# Mutating an antibody Fv against a MoaD/ThiS family protein

The target is a MoaD/ThiS family protein from a Desulfurococcaceae archaeon, and the binder is an antibody Fv.

Target sequence: MPVLRVHVLSDRLAKLLQCNEASIKVESGSYSINELIELISSHIHNIKSVLEKMRDSIFVAINGQVRYNYDEKIDVVDDVKIVIFEVGAGG

Starting design: VH: EVKLVESGGGLVKPGGSLKLSCAASGFNIEDNMISWVRQTPEKRLEWVVSIFPDGRTLYLDSVKGRFTVSRDNARNILYLQMTSLRSEDTAMYFCARVLFDADEIYITIVVWGAGTSVTVSS VL: DVLMTQTPLSLPVSLGDQASISCRSSQTLFYGNGYTYLDWFLQKPGQSPKLLIYKVSERESGVPDRFSGSGSGTDFTLKISRVEAEDLGVYYCFQSTINSSTFGGGTKLEIK

Modelled complex:
């Protein structure tokens, strides 16, 4: 089974999510980013609420590519590196 | 050659409005993180706002609600609409191309425009 | 917010001197991928800032090897081994690896 290898980058974000990494076994298949986030929520329980509240500053990269369209499907056939990261807001 | 050219600066009274433009060449603003950065008379640098390829925006708290960034992707122009201007908004305003390295999740400013001057004075 | 404190504010030098500029952050600059993201910009007189050093110690293309960056945690240093006239201007440190993007207050490198 492919594994989603999730990394949370920035100390602030890792503290809010209470997690800096997770590994989630998933069925092979085609998933949207929203569907992947739903699967990740089984291990990082507040991820959906944090992403919603901080939507403008949190980004998701999959296998080194930032994904902007969360309804777009990607094929998961091997392990997938997912990075959830915060862009620094000025101030 | 990659370039950013700002315009639209000037002298304005407190409470007034001003719209800055940033014409980009050598790259598409649609595909890039682009920011406005300002330099105060004391030479302090301050990030003001960023716009991302998907249209998301991040504002400095002190300008949120008063400043609006937008872009015309067809003309490759970034705008900064400023309203309710205050004396502390007086600065040289730079348009900046931000490198967004997805492999390392690394962000830095790689190209600065020449700047356009905004003075808010009664 | 992450505060970036630069010292000194003004650094008078003679040409050929070594120069050292300090930047301190109010919290550790760690992004979780094993890298620290601290950049240096130089603004020469009458010009806009330009990237000089990125990721603590990496020189941008065209930057002479007399410039070197170092540091970790909260303490970072930019060194110029032999100051030339073209090195004069204001140096800024910059971070964007934590929930904000902030510049140091600047260090003016000027002739004694």
């Amino acid at each position: 089974m492919p594994v989603l290898r999730v990394h949370v980058l920035s100390d602030r974000l890792a503290k809010l999510l209470q997690c800096n990494e997770a590994s989630i076994k998933v069925e092979s298949g085609s998933y949207s980013i929203n569907e992947l986030i739903e699967l990740i929520s089984s291990h990082i329980h507040n991820i959906k609420s944090v992403l919603e509240k901080m939507r403008d500053s949190i980004f998701v990269a999959i296998n080194g590519q930032v994904r902007y369209n969360y309804d777009e499907k990607i094929d998961v056939v091997d392990d997938v590196k997912i990075v959830i990261f915060e862009v620094g807001a000025g101030g | 050659e990659v370039k950013l050219v700002e315009s639209g600066g000037g002298l304005v009274k407190p409470g007034g409005s001003l719209k800055l433009s940033c014409a980009a060449s050598g790259f598409n603003i649609e595909d890039n993180m682009i920011s406005w950065v300002r330099q105060t008379p004391e030479k302090r640098l301050e990030w003001v706002v960023s716009i991302f390829p998907d249209g998301r925006t991040l504002y400095l708290d002190s300008v949120k609600g008063r400043f609006t960034v937008s872009r015309d992707n067809a003309r490759n122009i970034l705008y900064l609409q400023m309203t309710s201007l205050r004396s502390e908004d007086t600065a040289m305003y730079f348009c900046a191309r931000v490198l967004f390295d997805a492999d390392e999740i690394y962000i830095t400013i790689v190209v600065w425009g020449a700047g356009t001057s905004v003075t808010v004075s009664s | 917010d992450v505060l970036m404190t630069q010292t000194p504010l003004s650094l008078p030098v003679s040409l050929g001197d070594q120069a050292s500029i300090s930047c301190r952050s109010s919290q550790t600059l760690f992004y979780g991928n094993g890298y620290t993201y601290l950049d240096w910009f130089l603004q020469k007189p009458g010009q806009s800032p330009k990237l000089l050093i990125y990721k603590v110690s990496e020189r941008e293309s065209g930057v002479p090897d007399r410039f070197s960056g170092s540091g970790s945690g909260t303490d970072f240093t930019l060194k110029i081994s032999r100051v030339e006239a073209e090195d004069l201007g204001v140096y800024y440190c910059f971070q964007s690896t934590i929930n904000s993007s902030t510049f140091g207050g600047g260090t003016k490198l000027e002739i004694k």

The site on the target includes hydrophobic strand residues F59, A61, V83 and F85, along with K81 and the loop residues L9, R55 to S57, V66 and Y68. It extends along the C-terminal tail, V87 to G91.

Every structure, contact and binding outcome described here comes from computational prediction rather than measurement. Each mutant is compared with the baseline, the best design so far. Residues are numbered sequentially along each chain, not by an antibody scheme.

## 1. Light-chain Y31W

Light-chain Y31W, in CDR-L1, leaves predicted affinity about the same. The tyrosine rests against target L9 and S10, whereas tryptophan meets only L9. The larger ring finds no new partner, and the starting design remains the baseline.

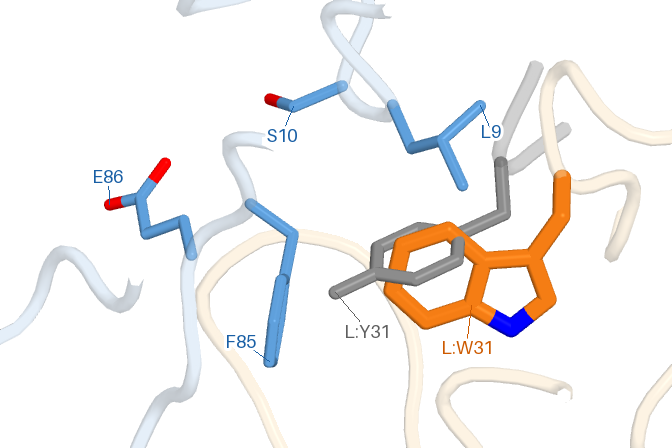
Light-chain Y31W near target L9, S10, F85 and E86, with the old side chain gray, the new one orange and target residues blue. Dashes in these pictures mark polar contacts in a single prediction; some don't hold up in repeat predictions, and the text doesn't count them.

## 2. Heavy-chain R56Q

Heavy-chain R56Q, in CDR-H2, is predicted to destabilize the complex greatly. Arginine hydrogen-bonds to the backbone of target R55 and I58 and lies against D56 and F59. With glutamine, the binder cannot be placed reliably. The shorter, neutral side chain probably cannot reproduce the reach and hydrogen bonding of arginine.

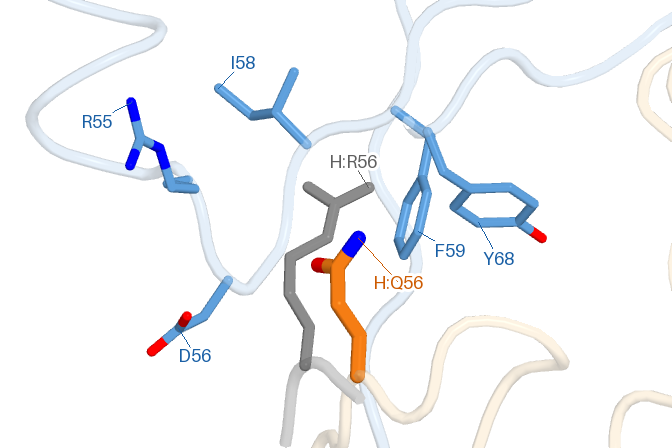
Heavy-chain R56Q beside target R55, D56, I58 and F59.

## 3. Light-chain Y31R

With light-chain Y31R, the modelled interface is neither better nor worse, and the baseline stays. Arginine only grazes target L9, where tyrosine contacts both L9 and S10. Giving up that packing has little effect, which suggests that it contributes little.

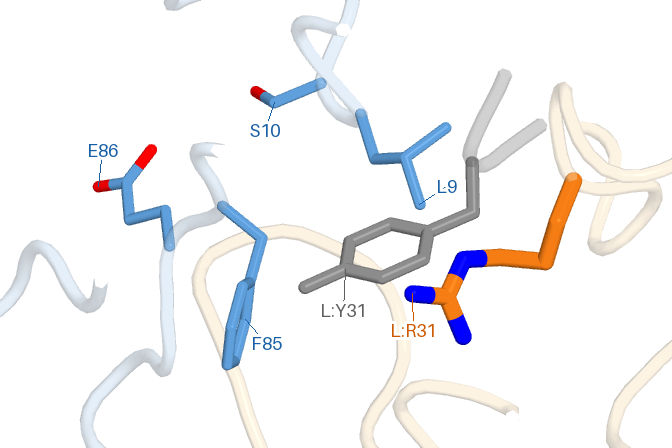
Light-chain Y31R with target L9, S10, F85 and E86.

## 4. Light-chain Y31F

The light-chain Y31F mutant is expected to bind about as well as the baseline and is not kept. Phenylalanine retains target L9 but not S10, and heavy-chain I105 loses its own contact with L9. Neither the hydroxyl nor a particular ring size appears necessary here.

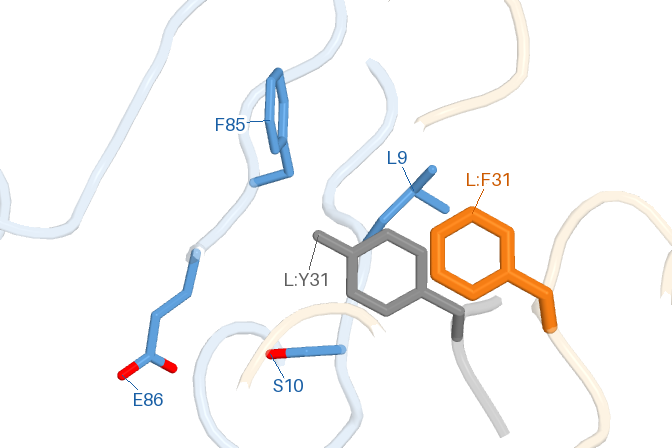
Light-chain Y31F near target L9, S10, F85 and E86.

## 5. Light-chain S101Y

Light-chain S101Y, in CDR-L3, increases predicted affinity greatly and gives a new baseline. Serine hydrogen-bonds to the backbone of target G88. Tyrosine lies along G88, A89 and G90 and hydrogen-bonds to their backbone, while its own backbone bonds to that of G91. A glycine-rich tail leaves its peptide groups exposed, which plausibly suits a flat ring with a polar tip.

On the heavy chain, W47 gains a backbone hydrogen bond with target G91, A102 reaches target F85 and D103 meets target G64. Heavy-chain W47 and I107 lose contact with target A89 and V87, respectively.

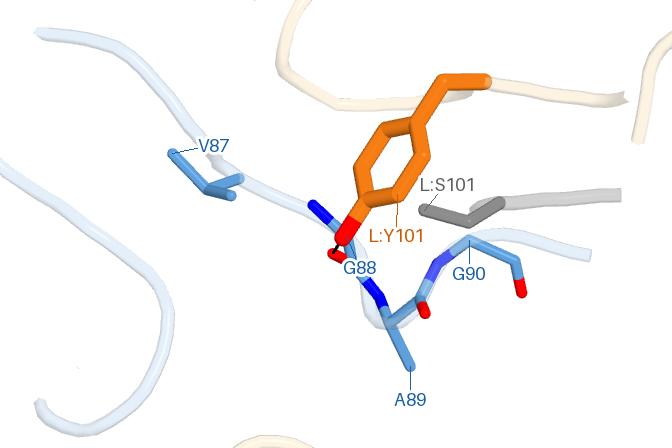
Light-chain S101Y alongside target V87, G88, A89 and G90.

## 6. Heavy-chain D54S and F100Y, light-chain I98M

When heavy-chain D54S and F100Y are combined with light-chain I98M, the modelled interface deteriorates sharply. In CDR-H3, F100 contacts target F59, V66, F85 and V87; tyrosine keeps only V66 and adds a hydrogen bond to target Y68. In CDR-L3, M98 preserves the isoleucine's contact with target F85 and backbone bond to G88, but loses V87. Heavy-chain S54 touches target Y68 as the aspartate does.

Heavy-chain D103 also leaves target G64, and light-chain Y101 loses its hydrogen bond to target G90. Reduced hydrophobic packing is a likely cause, though no single mutation can be blamed.

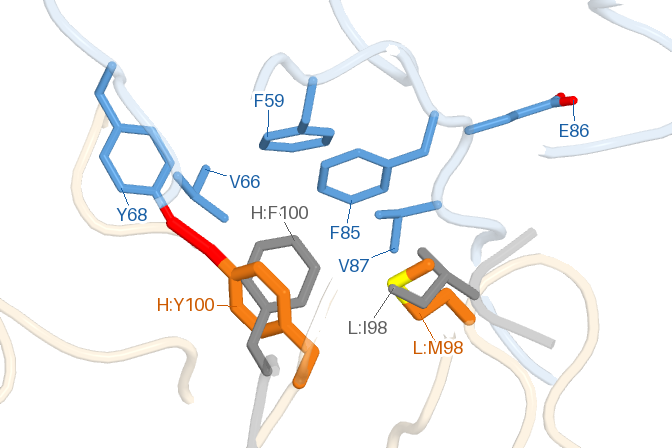
Light-chain I98M and heavy-chain F100Y among target F59, V66, Y68, F85 and V87.

## 7. Heavy-chain P53W

Heavy-chain P53W is expected to make a much weaker binder. The CDR-H2 proline sits against target Y68, and the tryptophan mutant has no dependable bound model. The bulky ring may not fit, or the loop may need proline's constrained backbone.

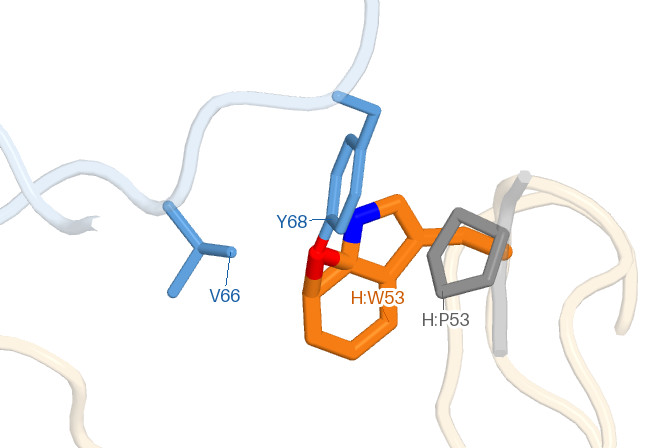
Heavy-chain P53W next to target V66 and Y68.

## 8. Light-chain Y101D

Predicted affinity decreases steeply with light-chain Y101D. The tyrosine's packing and hydrogen bonds along the target tail give way to a faint contact with G88. Heavy-chain W47 loses target G90 and G91, and heavy-chain F100 loses target F59, although heavy-chain I107 regains target V87. Aspartate is probably too short to cover the tail, and its charge may be unfavorable near the target's C-terminus.

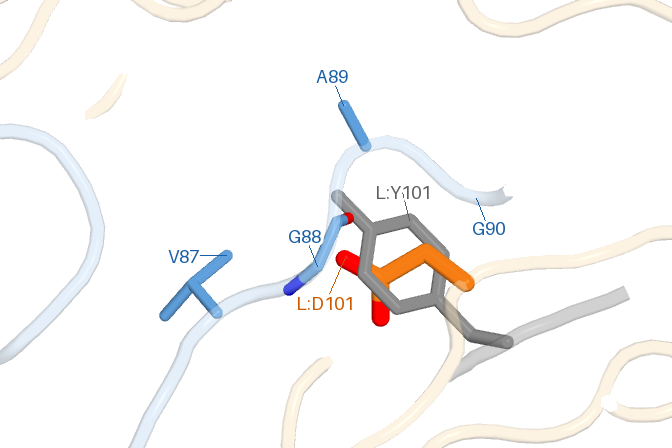
Light-chain Y101D with target V87 to G90.

## 9. Light-chain Y101F

Light-chain Y101F is predicted to destabilize the complex. The ring lies against target V87, G88 and A89, but the tyrosine's hydrogen bonds are gone, as is the bond between heavy-chain W47 and target G91. Heavy-chain A102 shifts from target F85 to Q65 and V66, and light-chain I98 also loses F85. Since only the hydroxyl is removed, that group seems to help hold the tail in position.

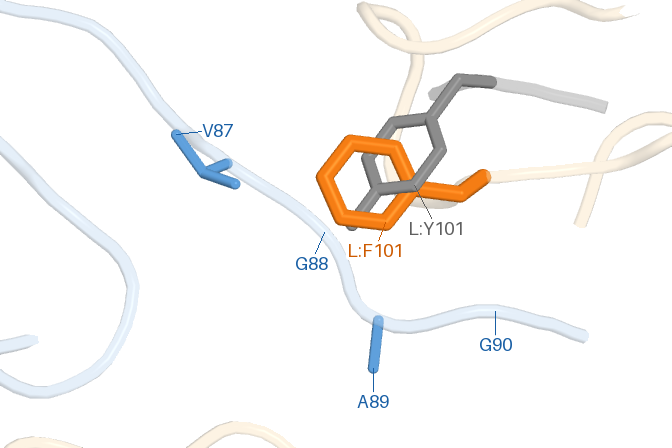
Light-chain Y101F beside target V87 to G90.

## 10. Light-chain Y101T

The light-chain Y101T mutant is expected to be a weaker binder. Threonine only skims target G88 to G91, without the tyrosine's hydrogen bonds. Heavy-chain W47 again loses its bond to target G91, and light-chain I98 loses target V87. A hydroxyl on a short side chain is apparently no substitute for one carried on a ring.

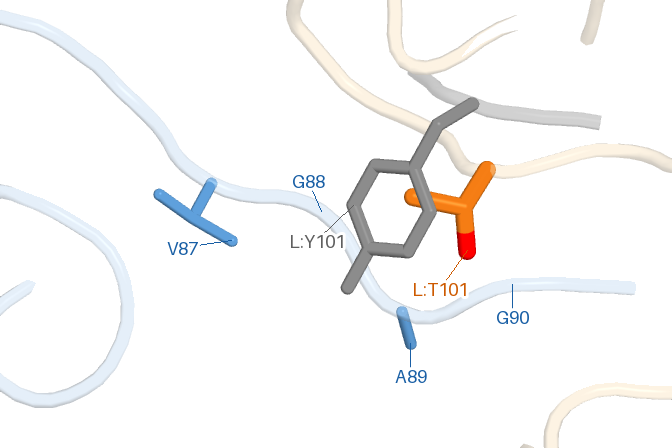
Light-chain Y101T near target V87 to G90.

## 11. Heavy-chain F52K

Heavy-chain F52K, in CDR-H2, causes a large decrease in predicted affinity. Phenylalanine nestles against target F59 and V87, while the lysine mutant yields no trustworthy binding arrangement. Replacing an aromatic ring with a charge on this hydrophobic patch probably costs both packing and solvation.

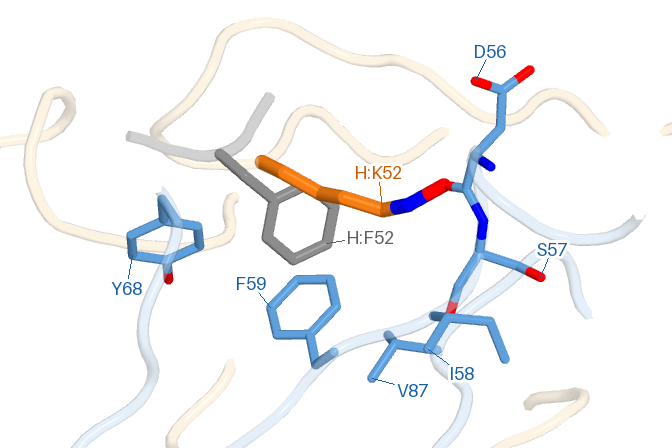
Heavy-chain F52K among target D56, S57, F59, Y68 and V87.

## 12. Heavy-chain Y59W and F100W, light-chain Y101F

With heavy-chain Y59W and F100W plus light-chain Y101F, the modelled interface deteriorates. Heavy-chain position 59 only brushes target A89 with either residue. Heavy-chain W100 keeps the phenylalanine's partners and adds target Y68. Light-chain F101 again lacks hydrogen bonds to the tail. Because Y101F is unfavorable alone, it could account for the result, leaving the effect of each tryptophan unresolved.

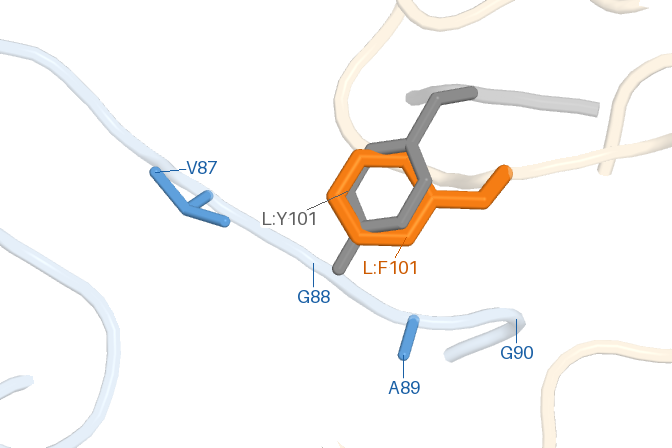
Light-chain Y101F in the combined mutant, with target V87 to G90.

## 13. Heavy-chain I105L

Heavy-chain I105L, in CDR-H3, is predicted to stabilize the complex and joins light-chain S101Y in the baseline. Both isoleucine and leucine contact target L9, so the contacts do not explain the gain. Leucine's different branching may simply fit better.

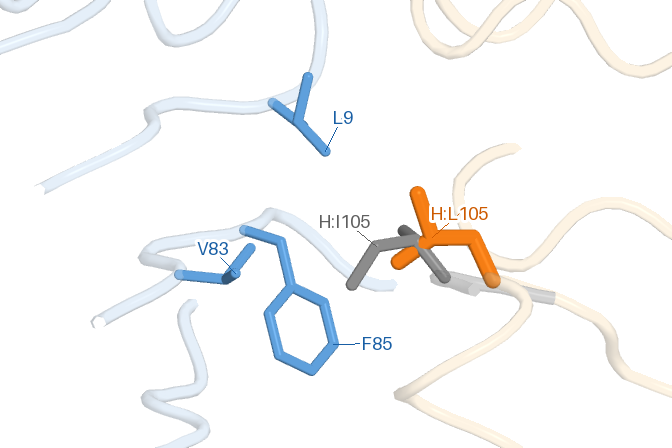
Heavy-chain I105L with target L9, V83 and F85.

## 14. Heavy-chain F100L and A102P, light-chain G32R

Heavy-chain F100L and A102P together with light-chain G32R increase predicted affinity, and all three enter the baseline. In CDR-H3, L100 gives up the phenylalanine's broad packing and only grazes target Y68 and V87. P102 covers target A61, V66 and F85, where alanine meets only F85. Light-chain position 32 stays in marginal contact with target L9.

Heavy-chain D103 exchanges its contact with target G64 for a salt bridge to K81, and heavy-chain F52 gains target Y68. Proline may stiffen the loop while filling hydrophobic space, but none of these mutations is tested alone.

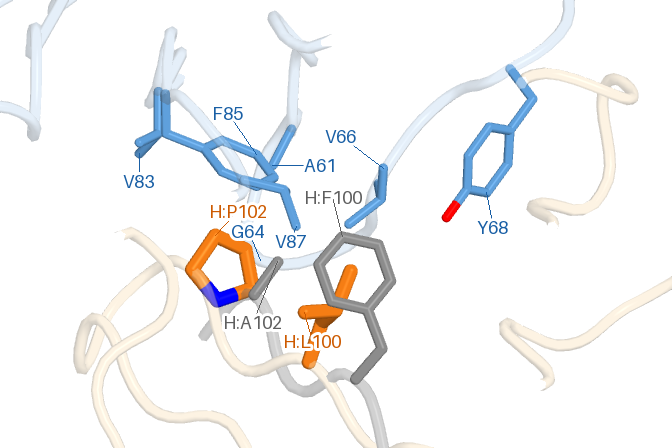
Heavy-chain A102P and F100L among target A61, V66, Y68, F85 and V87.

## 15. Heavy-chain I34M and L58N, light-chain Y35V

Combining heavy-chain I34M and L58N with light-chain Y35V is expected to give a weaker binder. In CDR-H2, L58 contacts target S57, V87 and A89, and asparagine trades these for a hydrogen bond to the G88 backbone. The other mutated positions, in CDR-H1 and CDR-L1, make no consistent target contact before or after.

Heavy-chain F52 loses target Y68, while heavy-chain L100 settles against target V87 and light-chain R32 forms a salt bridge with target D11. The lost packing may outweigh these gains, though indirect effects of the other mutations are possible.

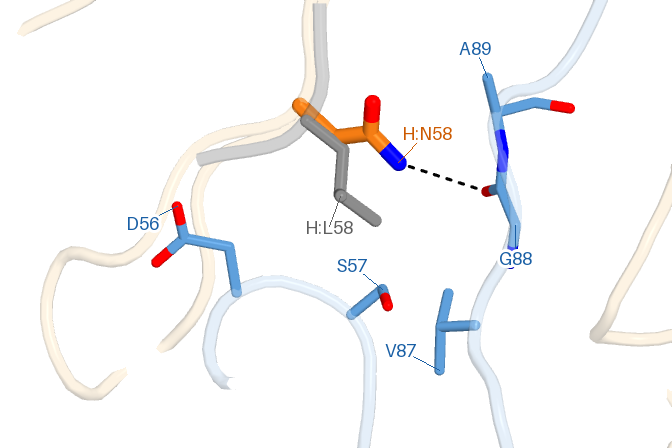
Heavy-chain L58N beside target S57, V87, G88 and A89.

## 16. Light-chain Y101P

Light-chain Y101P decreases predicted affinity. In this baseline, tyrosine covers target G88 to G90 and hydrogen-bonds with G88 and G91; proline keeps only a contact with G88. Heavy-chain W47 loses its bond to target G91, and heavy-chain L58 loses target A89. Proline has neither a backbone NH nor tyrosine's reach, which probably leaves the tail less well held.

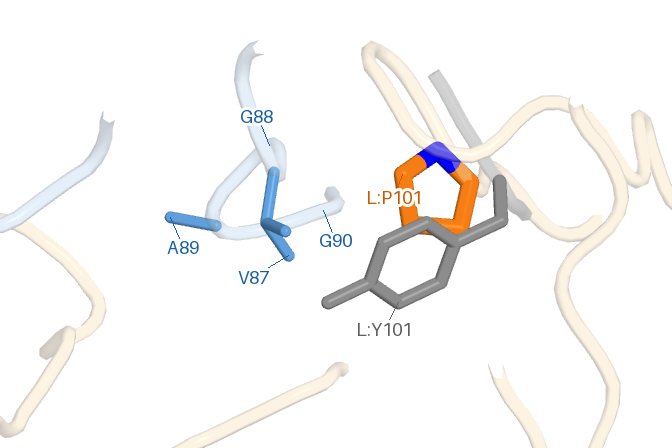
Light-chain Y101P alongside target V87 to G90.

## 17. Heavy-chain L58N and E104Y, light-chain E60F

Heavy-chain L58N and E104Y with light-chain E60F are predicted to destabilize the complex. Heavy-chain N58 again swaps the leucine's packing for a hydrogen bond to target G88. The mutated CDR-H3 and CDR-L2 positions have no lasting target contact in either form. Heavy-chain L100 again gains target V87, and light-chain R32 pairs with target D11. A similar loss with different companions points toward L58N, without isolating it.

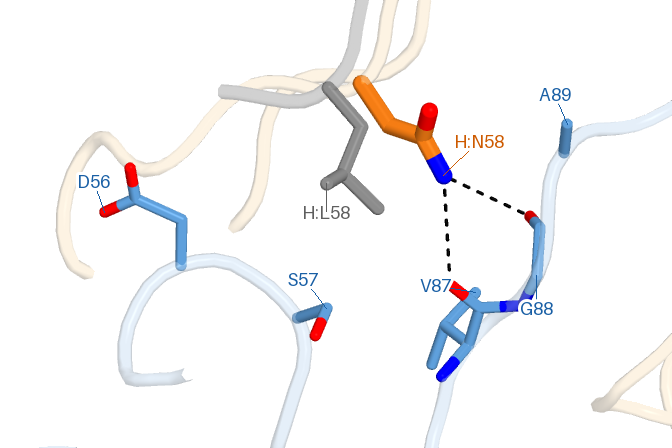
Heavy-chain L58N with target D56, S57, V87, G88 and A89.

## 18. Heavy-chain P102M

With heavy-chain P102M, the modelled interface deteriorates. Methionine keeps the proline's contacts with target A61, V66 and F85 and adds G64 and V83. However, heavy-chain D103 loses its salt bridge to target K81, heavy-chain F52 loses target Y68, and light-chain I98 loses its backbone bond to target G88. Proline's compact, rigid shape may support these surrounding interactions, which seem to matter more than wider local contact.

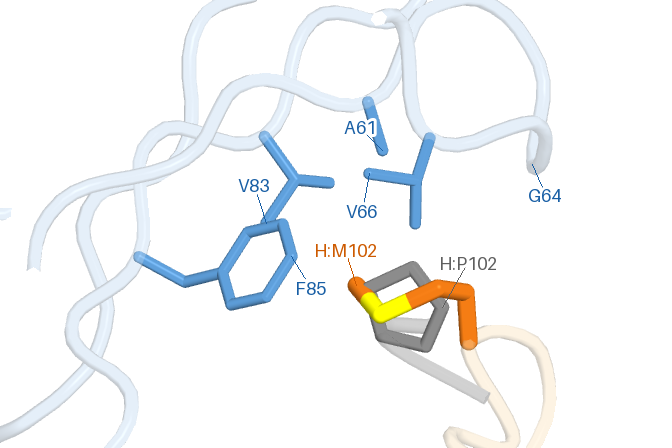
Heavy-chain P102M among target A61, G64, V66, V83 and F85.

## The resulting design

The best design is mutant 14, which is expected to be a much stronger binder than the starting Fv and has a confidently modelled interface. It carries heavy-chain F100L, A102P and I105L and light-chain G32R and S101Y.

Final design: VH: EVKLVESGGGLVKPGGSLKLSCAASGFNIEDNMISWVRQTPEKRLEWVVSIFPDGRTLYLDSVKGRFTVSRDNARNILYLQMTSLRSEDTAMYFCARVLLDPDELYITIVVWGAGTSVTVSS VL: DVLMTQTPLSLPVSLGDQASISCRSSQTLFYRNGYTYLDWFLQKPGQSPKLLIYKVSERESGVPDRFSGSGSGTDFTLKISRVEAEDLGVYYCFQSTINSYTFGGGTKLEIK

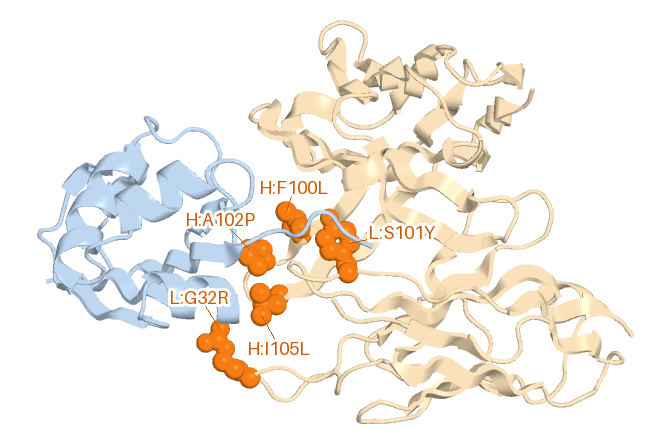
The whole final complex, with the target pale blue, the binder pale orange and side chains that differ from the start as orange spheres.

## What this target wants from a binder

Along the target's tail, the predictions favor tyrosine at light-chain 101, which combines ring packing with hydrogen bonding. Backbone bonds from heavy-chain W47 and light-chain I98 to the tail accompany it.

In heavy-chain CDR-H2, they favor aromatic F52 against target F59 and V87, proline at 53 beside target Y68, and the long hydrogen-bond donor R56 at the backbone of target R55 and I58. Hydrophobic L58 probably helps too. In heavy-chain CDR-H3, they prefer leucine to isoleucine at 105, against target L9, and proline to methionine at 102, with D103 paired to target K81. The individual value of heavy-chain L100 and light-chain R32 is unknown, and light-chain 31 tolerates every replacement tried without benefit.

The predictions argue against lysine at heavy-chain 52, tryptophan at 53, glutamine at 56 and, less certainly, asparagine at 58. They also disfavor aspartate, phenylalanine, threonine or proline in place of light-chain Y101, and extra local contacts that come at the expense of neighboring hydrogen bonds and salt bridges.